User: The target is a GST N-terminal domain-containing protein from Rhodobacterales.

Target sequence: MMILYHAPYSRSSTMVTLLHELDAIDAVTIQPVTIQRPGNADTKRDSRNPHPEGKVPFLTAGDDTVRERAAIVIYLCQCFPQAGLGRNFGDPDYGRFLSWLCYYQGVVEPVLVAKFTQMENDALKSSFGNFSEMSRNISEGLADKDYLLGQISAADILMASPFMFFPDFCPDDAKIKAWVRRLSERPSFAKTAQYDKELMSPHH

Starting nanobody sequence: QLQLVESGGGLVQAGGSMRLSCAASGTISYFRVGWHRQAPGKQRELVAKILNTSTSYDDSVKGRFTISRDNTKNTVYLQMNSLKVEDTAVYYCAARWFLDYGYPYWGQGTQVTVSS

Folding the sequences together gives this model.
Amino acid sequence: MMILYHAPYSRSSTMVTLLHELDAIDAVTIQPVTIQRPGNADTKRDSRNPHPEGKVPFLTAGDDTVRERAAIVIYLCQCFPQAGLGRNFGDPDYGRFLSWLCYYQGVVEPVLVAKFTQMENDALKSSFGNFSEMSRNISEGLADKDYLLGQISAADILMASPFMFFPDFCPDDAKIKAWVRRLSERPSFAKTAQYDKELMSPHH
Amino acid sequence: QLQLVESGGGLVQAGGSMRLSCAASGTISYFRVGWHRQAPGKQRELVAKILNTSTSYDDSVKGRFTISRDNTKNTVYLQMNSLKVEDTAVYYCAARWFLDYGYPYWGQGTQVTVSS
């Protein structure tokens, strides 16, 4: 039995979108939880959330646990390979698939945090690059393709997610804008937005 | 939960000025804060937003409205100059963590009425 711990309008929303794209929404139990958000940091952790830090997303699969969005993406794609959104060892583009997921988790998020909070400095740039370098890497990675690996993969879903939710943060690059728009038109994102809207009833 | 309370609205003559305040119950550092307005029978629209020192404005208010913030008072302001009758609306402030996927805290609104 697989359980995704989810809070509406959070980083776990991308995992709900992935489940729709994998045609796995009915195969994974989604457990809504509350999380401590900026503005509500003094609230107690939700005891239903098994994440060691009280965060989302968190995935349980029997006795196994998976945290971090990139890891959950890899795990779910391996569990539900029929949709063709993942890559496995031996597949074409396996290294590029992993590289994009790790690039998102370890580089894109820090770069966006630094840029958006105006906390950029030489130490952060040396370690993670800056917004301009991030933008170039994404644009070059797309090249003439519609998606990062040619055909759509979970790497596109994770990598484009911040630009769909924060349009002002989307690079001013025609290829990137077209890629984000192409992804945002997929029904999975609308289904996730509606689900999150329903979870935000007055009871939360 | 972060609470936002708007104040400073009321009746003003066209060409006049008014300052709105949005007081937060806690720290608003690294929140995107925006002023929205909703005229009778219209959809709510973003008027101005601020994150840190970065501001942006709807074209209809550029040069007339100024958004600012005082983090020591957890307050965001909207200075409205050269007011027009079409600026008549309920003004709402909204605050959202800078990378939170669309979870805004909304105020209750304050009425601004511009008379000719």

All structures and binding effects here are computed, not measured.

The first step changes binder Thr53 to Leu and Tyr101 to Met, numbering sequentially. Thr53, in CDR2, hydrogen-bonds to target Gln118. Tyr101, in CDR3, contacts target Tyr9, Ser10, Phe165 and Phe166 and hydrogen-bonds to Arg69 and Ser161. Does the pair tend to improve or spoil binding?

Model: It is predicted to do neither, so the starting design stays. Leu53 only grazes target Gln118, while Met101 loses the hydrogen bonds but keeps the aromatic neighbours. That packing may suffice, though the substitutions cannot be judged separately.

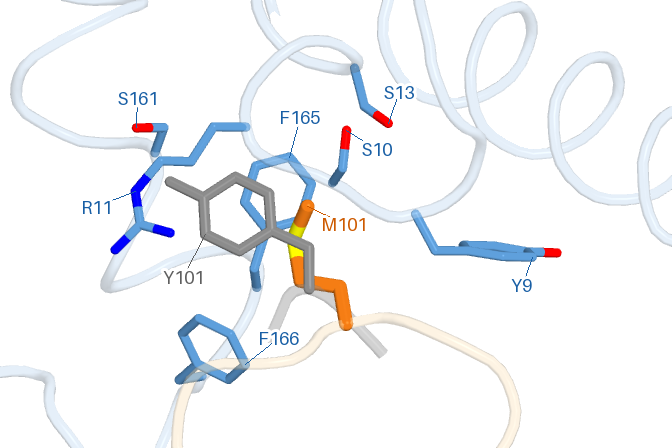
Binder Tyr101 to Met near target Tyr9, Phe165 and Phe166, with the old side chain gray, the new one orange and target residues blue. Throughout, dashed lines are the polar contacts of just the one model drawn; a bond that most other predictions lack is treated as absent in the text.

User: Binder Phe31, in CDR1, rests on target Pro38. Is the Phe31 to Trp version a better binder than the best design so far?

Model: No, they are predicted to be on par. Trp31 keeps target Pro38 and reaches Gly39, but the smaller ring apparently covers this loop adequately.

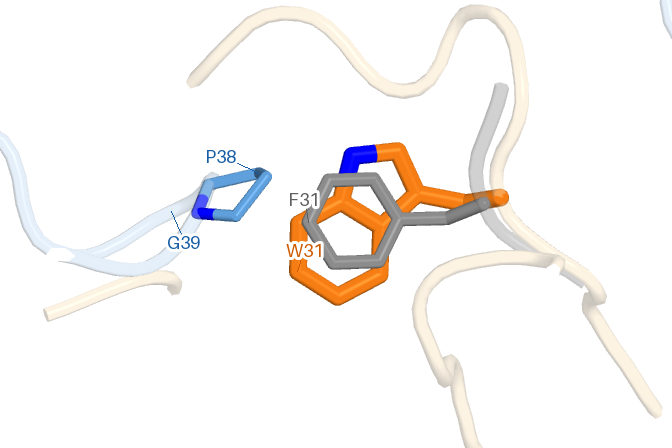
Binder Phe31 to Trp beside target Pro38 and Gly39.

User: Binder Leu99, in CDR3, lies against target Phe166 and Phe169. After Leu99 to Phe, does binding go down?

Model: No, predicted binding goes up instead, and Phe99 is carried forward. It settles against target Leu112 and Val113, where a larger, flat side chain probably fills the hydrophobic space better.

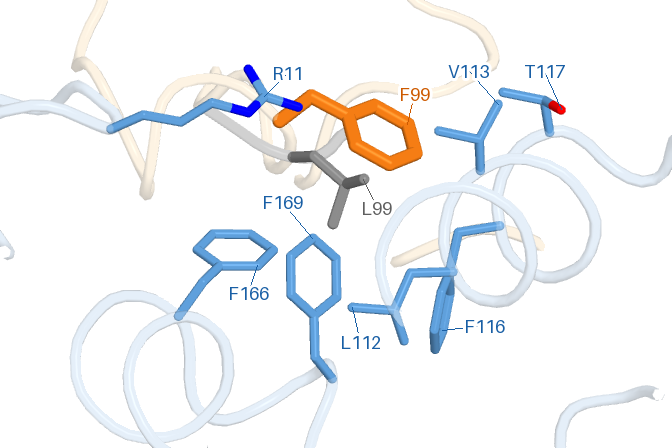
Binder Leu99 to Phe among target Leu112, Val113, Phe166 and Phe169.

User: With binder Phe99 on target Leu112 and Val113, is Phe99 to Tyr better, worse or the same?

Model: About the same in the predictions, so Phe stays. Tyr99 keeps those contacts, reaches target Arg11, Pro162, Phe166 and Phe169, and hydrogen-bonds to Glu109. The cost of burying a hydroxyl may cancel the gain.

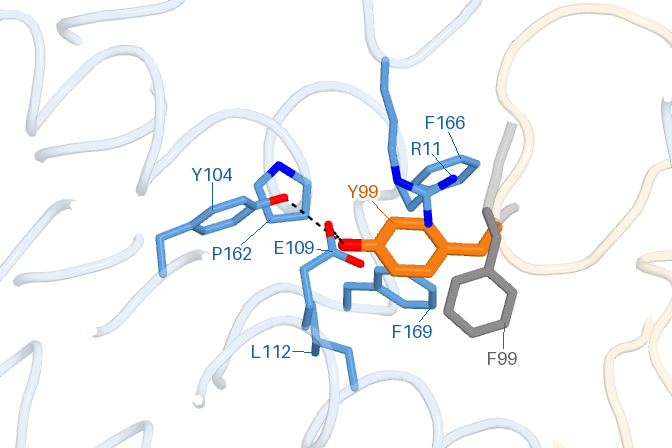
Binder Phe99 to Tyr near target Arg11, Glu109 and Leu112.

User: Binder Phe98, in CDR3, contacts target Phe116, Phe166 and Phe169. Does Phe98 to Arg tend to improve or spoil binding?

Model: It is predicted to spoil it badly. The binder cannot be placed reliably, so its new contacts are unknown. A charged side chain is probably a poor replacement within this aromatic cluster.

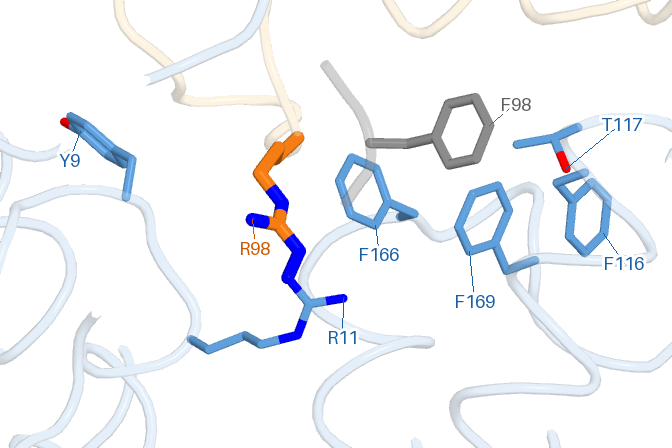
Binder Phe98 to Arg with target Phe116, Phe166 and Phe169.

User: Binder Leu51, in CDR2, only brushes target Phe116, Phe166 and Asp168. Does Leu51 to Ala make a better binder?

Model: No, it is predicted to be far poorer, with no dependable bound arrangement. Such light contacts do not explain the loss, though leucine may help support the neighbouring binding loops.

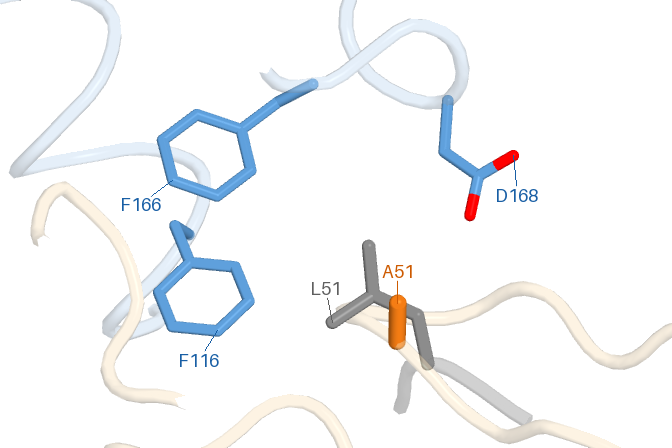
Binder Leu51 to Ala with target Phe116, Phe166 and Asp168.

User: This step pairs Trp97 to Asp with Phe99 to Leu in the binder's CDR3. Trp97 rests on target Pro38, and Phe99 on target Leu112 and Val113. Does binding go down?

Model: No, predicted binding stays level, and neither is kept. Asp97 hardly reaches target Pro38, while Leu99 touches target Val113 and hydrogen-bonds through its backbone to Arg11. That bond might offset lost packing, but the individual effects are unresolved.

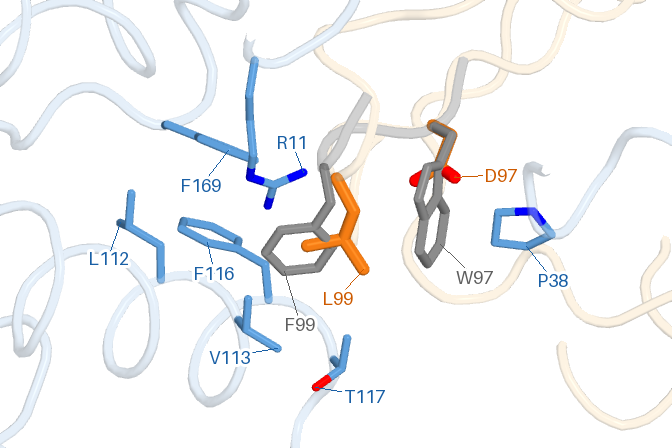
Binder Trp97 to Asp and Phe99 to Leu near target Arg11, Pro38 and Val113.

User: Binder Tyr30, in CDR1, leans on target Thr117. Is Tyr30 to Ala better, worse or the same as the best design so far?

Model: Far worse, by prediction. Ala30 makes no lasting target contact, and binder Phe98 loses target Phe116. The ring probably both covers the end of this helix and steadies nearby packing.

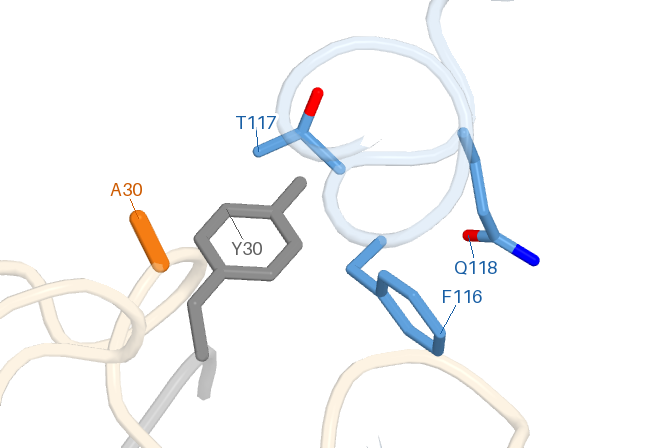
Binder Tyr30 to Ala beside target Phe116, Thr117 and Gln118.

User: Binder Gly102, in CDR3, grazes target Tyr9. Does Gly102 to Ala tend to improve or spoil binding?

Model: It tends to spoil predicted binding. Ala102 meets target Arg37, but binder Arg32 loses target Phe166 and binder Tyr101 loses target Arg11. Even a methyl group may shift how the loop sits.

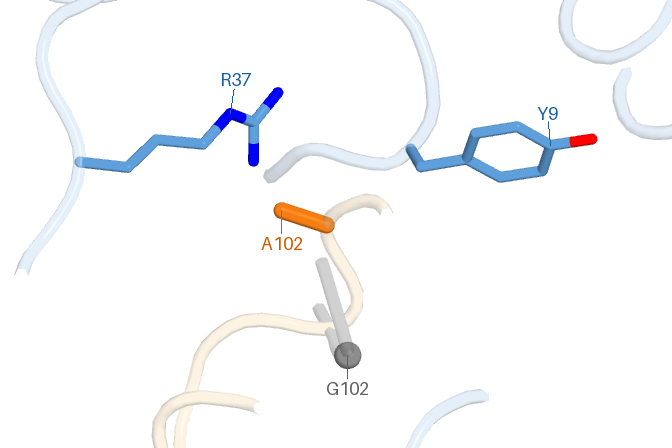
Binder Gly102 to Ala near target Tyr9 and Arg37, with the old binder laid onto the new pose.

User: Binder Asn52, in CDR2, touches target Gln118, and binder Tyr103, in CDR3, touches target Tyr9, Arg37 and Met200. Is the version with Asn52 to Arg and Tyr103 to Leu a better binder?

Model: Yes, it is predicted to be far better, and both are carried forward. Arg52 lies along target Thr117 and Gln118 and hydrogen-bonds to the Thr117 backbone, while Leu103 keeps only target Tyr9. Arginine's reach may outweigh packing lost here and at binder Arg32, Phe98 and Tyr101, but neither substitution can be credited alone.

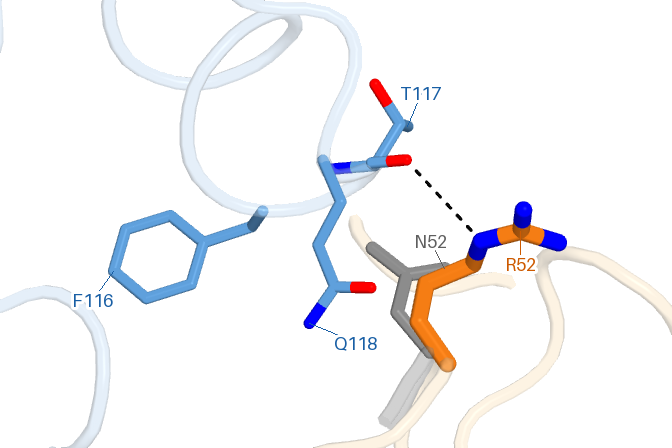
Binder Asn52 to Arg near target Thr117 and Gln118, with the old binder laid onto the new pose.

User: Binder Phe99 now sits among target Glu109, Leu112, Val113, Pro162, Phe166 and Phe169. After Phe99 to Leu alone, does binding go down?

Model: Yes, predicted binding goes down, although binder Lys49 gains a salt bridge to target Asp168. Leu99 retains only target Val113, Phe166 and Phe169, suggesting that it underfills the pocket.

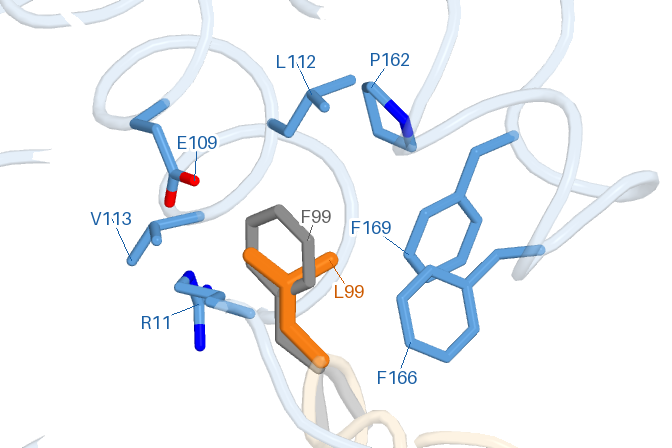
Binder Phe99 to Leu among target Glu109, Leu112, Val113 and Pro162.

User: Binder Tyr101 now contacts target Ser10, Arg11, Phe165 and Phe166. Is Tyr101 to Phe better, worse or the same?

Model: Worse, in the predictions. Phe101 has the same neighbours, so the contacts do not explain it. The hydroxyl may suit this partly polar site, though its hydrogen bonds in the starting design are not evident in the best design so far.

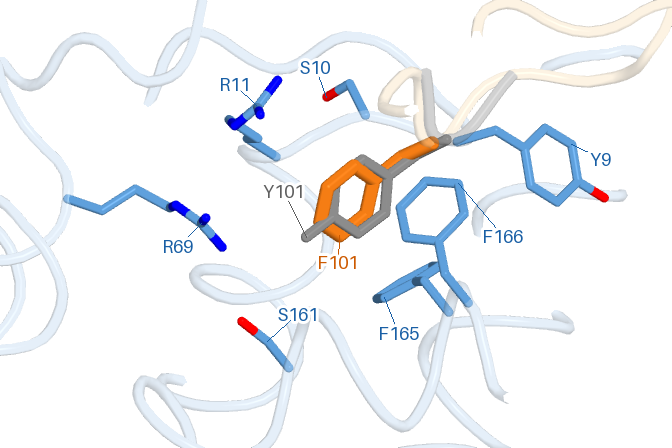
Binder Tyr101 to Phe near target Ser10, Arg69, Ser161 and Phe165.

User: Binder Tyr30 now touches target Thr117 and Met119. Does Tyr30 to Phe tend to improve or spoil binding?

Model: It seems to do neither in the predictions, so Tyr stays. Phe30 keeps both contacts. Together with the alanine result, this suggests that the ring matters here and the hydroxyl is dispensable.

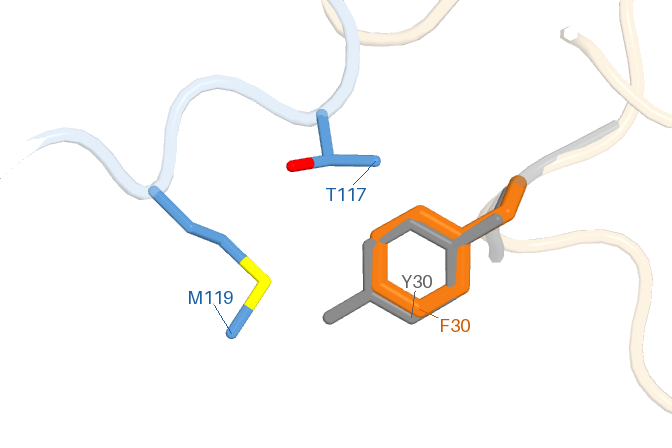
Binder Tyr30 to Phe beside target Thr117 and Met119.

User: Binder Trp97 still rests on target Pro38. Is the Trp97 to Gln version a better binder?

Model: No, it is predicted to be much poorer, and no reliable complex emerges. Aromatic rings stack well on proline, so that loss may matter. However, Asp97 was tolerated alongside Leu99 in an earlier design, a difference the contacts leave unexplained.

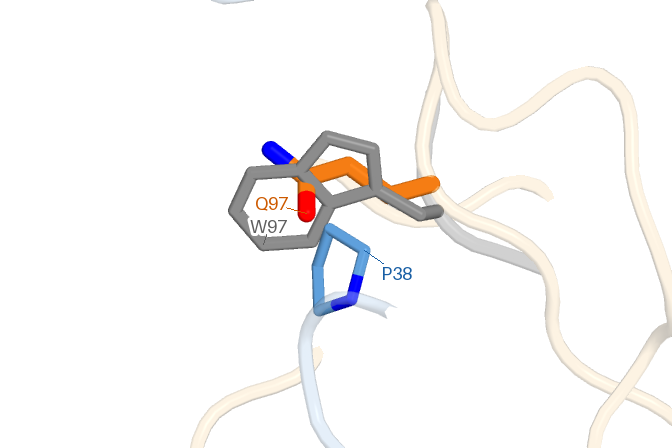
Binder Trp97 to Gln with target Pro38.

User: Binder Tyr101 lies against target Ser10, Arg11, Phe165 and Phe166. After Tyr101 to Ile, does binding go down?

Model: Yes, computed binding goes down. Ile101 trades target Arg11 for Tyr9, while binder Phe99 loses target Pro162 and binder Leu103 loses target Tyr9. A branched side chain may fit less easily than tyrosine or flexible methionine, disturbing its neighbours.

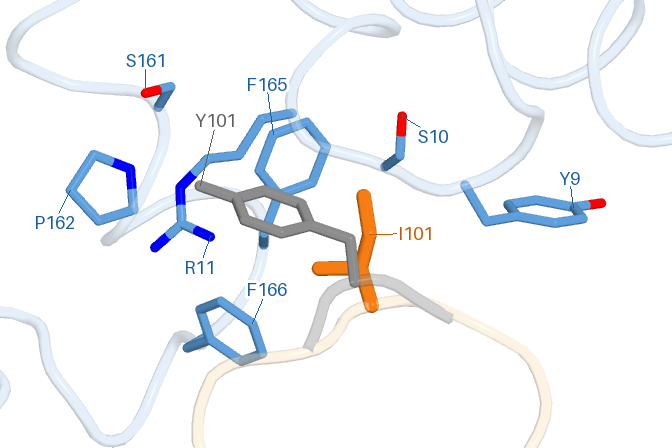
Binder Tyr101 to Ile near target Tyr9, Arg11, Phe165 and Phe166.

User: Binder Arg32, in CDR1, forms a salt bridge with target Asp168. Is Arg32 to Glu better, worse or the same?

Model: About the same by prediction, so it is not kept. Glu32 puts a like charge near target Asp168, but binder Lys49 takes over the salt bridge and binder Thr53 gains a backbone hydrogen bond to target Gln118. These effects may balance.

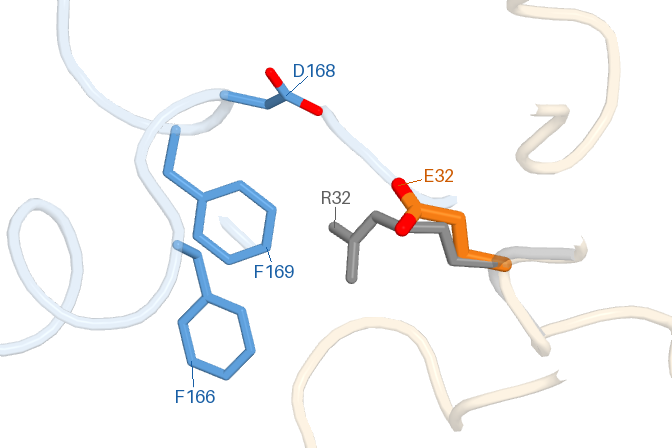
Binder Arg32 to Glu near target Phe166, Asp168 and Phe169.

User: With binder Arg32 still paired to target Asp168, does Arg32 to Leu tend to improve or spoil binding?

Model: It tends to improve predicted binding, and Leu32 is carried forward. It has no persistent target contact itself, but binder Lys49 pairs with target Asp168, binder Arg96 meets target Phe166, and binder Phe98 regains target Phe116. A neutral residue may let these neighbours settle without the repulsion glutamate brings.

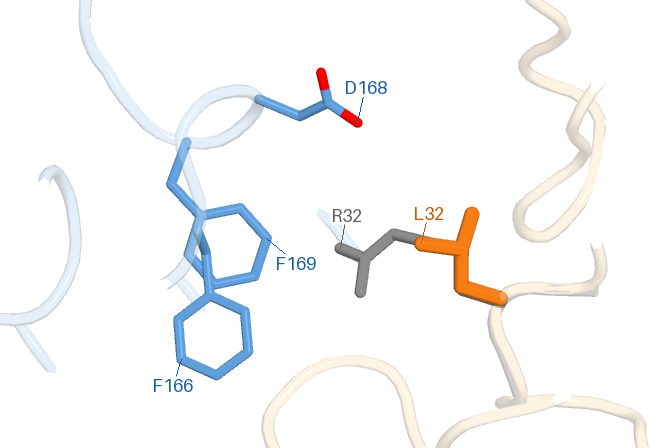
Binder Arg32 to Leu near target Phe166, Asp168 and Phe169.

User: Binder Gly102 now shares a backbone-to-backbone hydrogen bond with target Tyr9. Is the Gly102 to Val version a better binder?

Model: No, it is predicted to be far poorer. Val102 touches target Arg37, and the hydrogen bond is gone. As with alanine, a side chain probably hinders the loop's close approach.

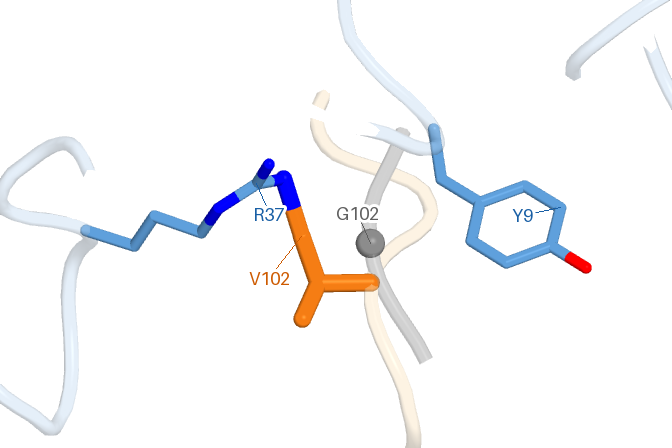
Binder Gly102 to Val near target Tyr9 and Arg37.

User: Which design is best overall?

Model: The one combining Arg32 to Leu, Asn52 to Arg, Leu99 to Phe and Tyr103 to Leu. It is predicted to bind far better than the start, with a confidently modelled interface.

Its sequence: QLQLVESGGGLVQAGGSMRLSCAASGTISYFLVGWHRQAPGKQRELVAKILRTSTSYDDSVKGRFTISRDNTKNTVYLQMNSLKVEDTAVYYCAARWFFDYGLPYWGQGTQVTVSS

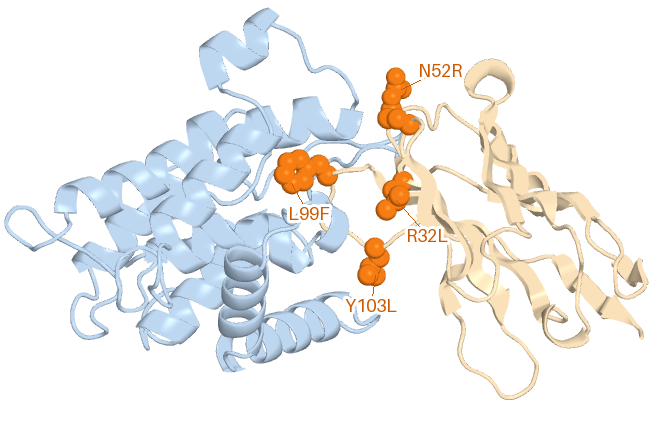
The whole final complex, with the target pale blue, the binder pale orange and side chains that differ from the start as orange spheres.

User: What does this target want from a binder?

Model: The predictions favor an aromatic CDR3 against the target's hydrophobic helices. Binder Phe98 covers target Val113, Phe116 and Thr117, and Phe or Tyr at binder position 99 fills the pocket around target Leu112 and Phe169. Binder Tyr101 is preferred beside target Phe165 and Phe166. Along the target's loops, binder Trp97 rests on target Pro38, and binder Gly102 lets the backbone meet target Tyr9. Binder Asp100 pairs with target Arg37, though no step tests it.

Around that core, they favor a ring at binder position 30, leucine at 51, and neutral leucine at 32, with binder Lys49 serving target Asp168. Binder Arg52, which reaches the target Thr117 backbone, and binder Leu103 are supported only as a pair.

In the binder, the predictions argue against arginine at 98, alanine at 30 or 51, glutamine at 97, leucine at 99, phenylalanine or isoleucine at 101, and adding a side chain at 102.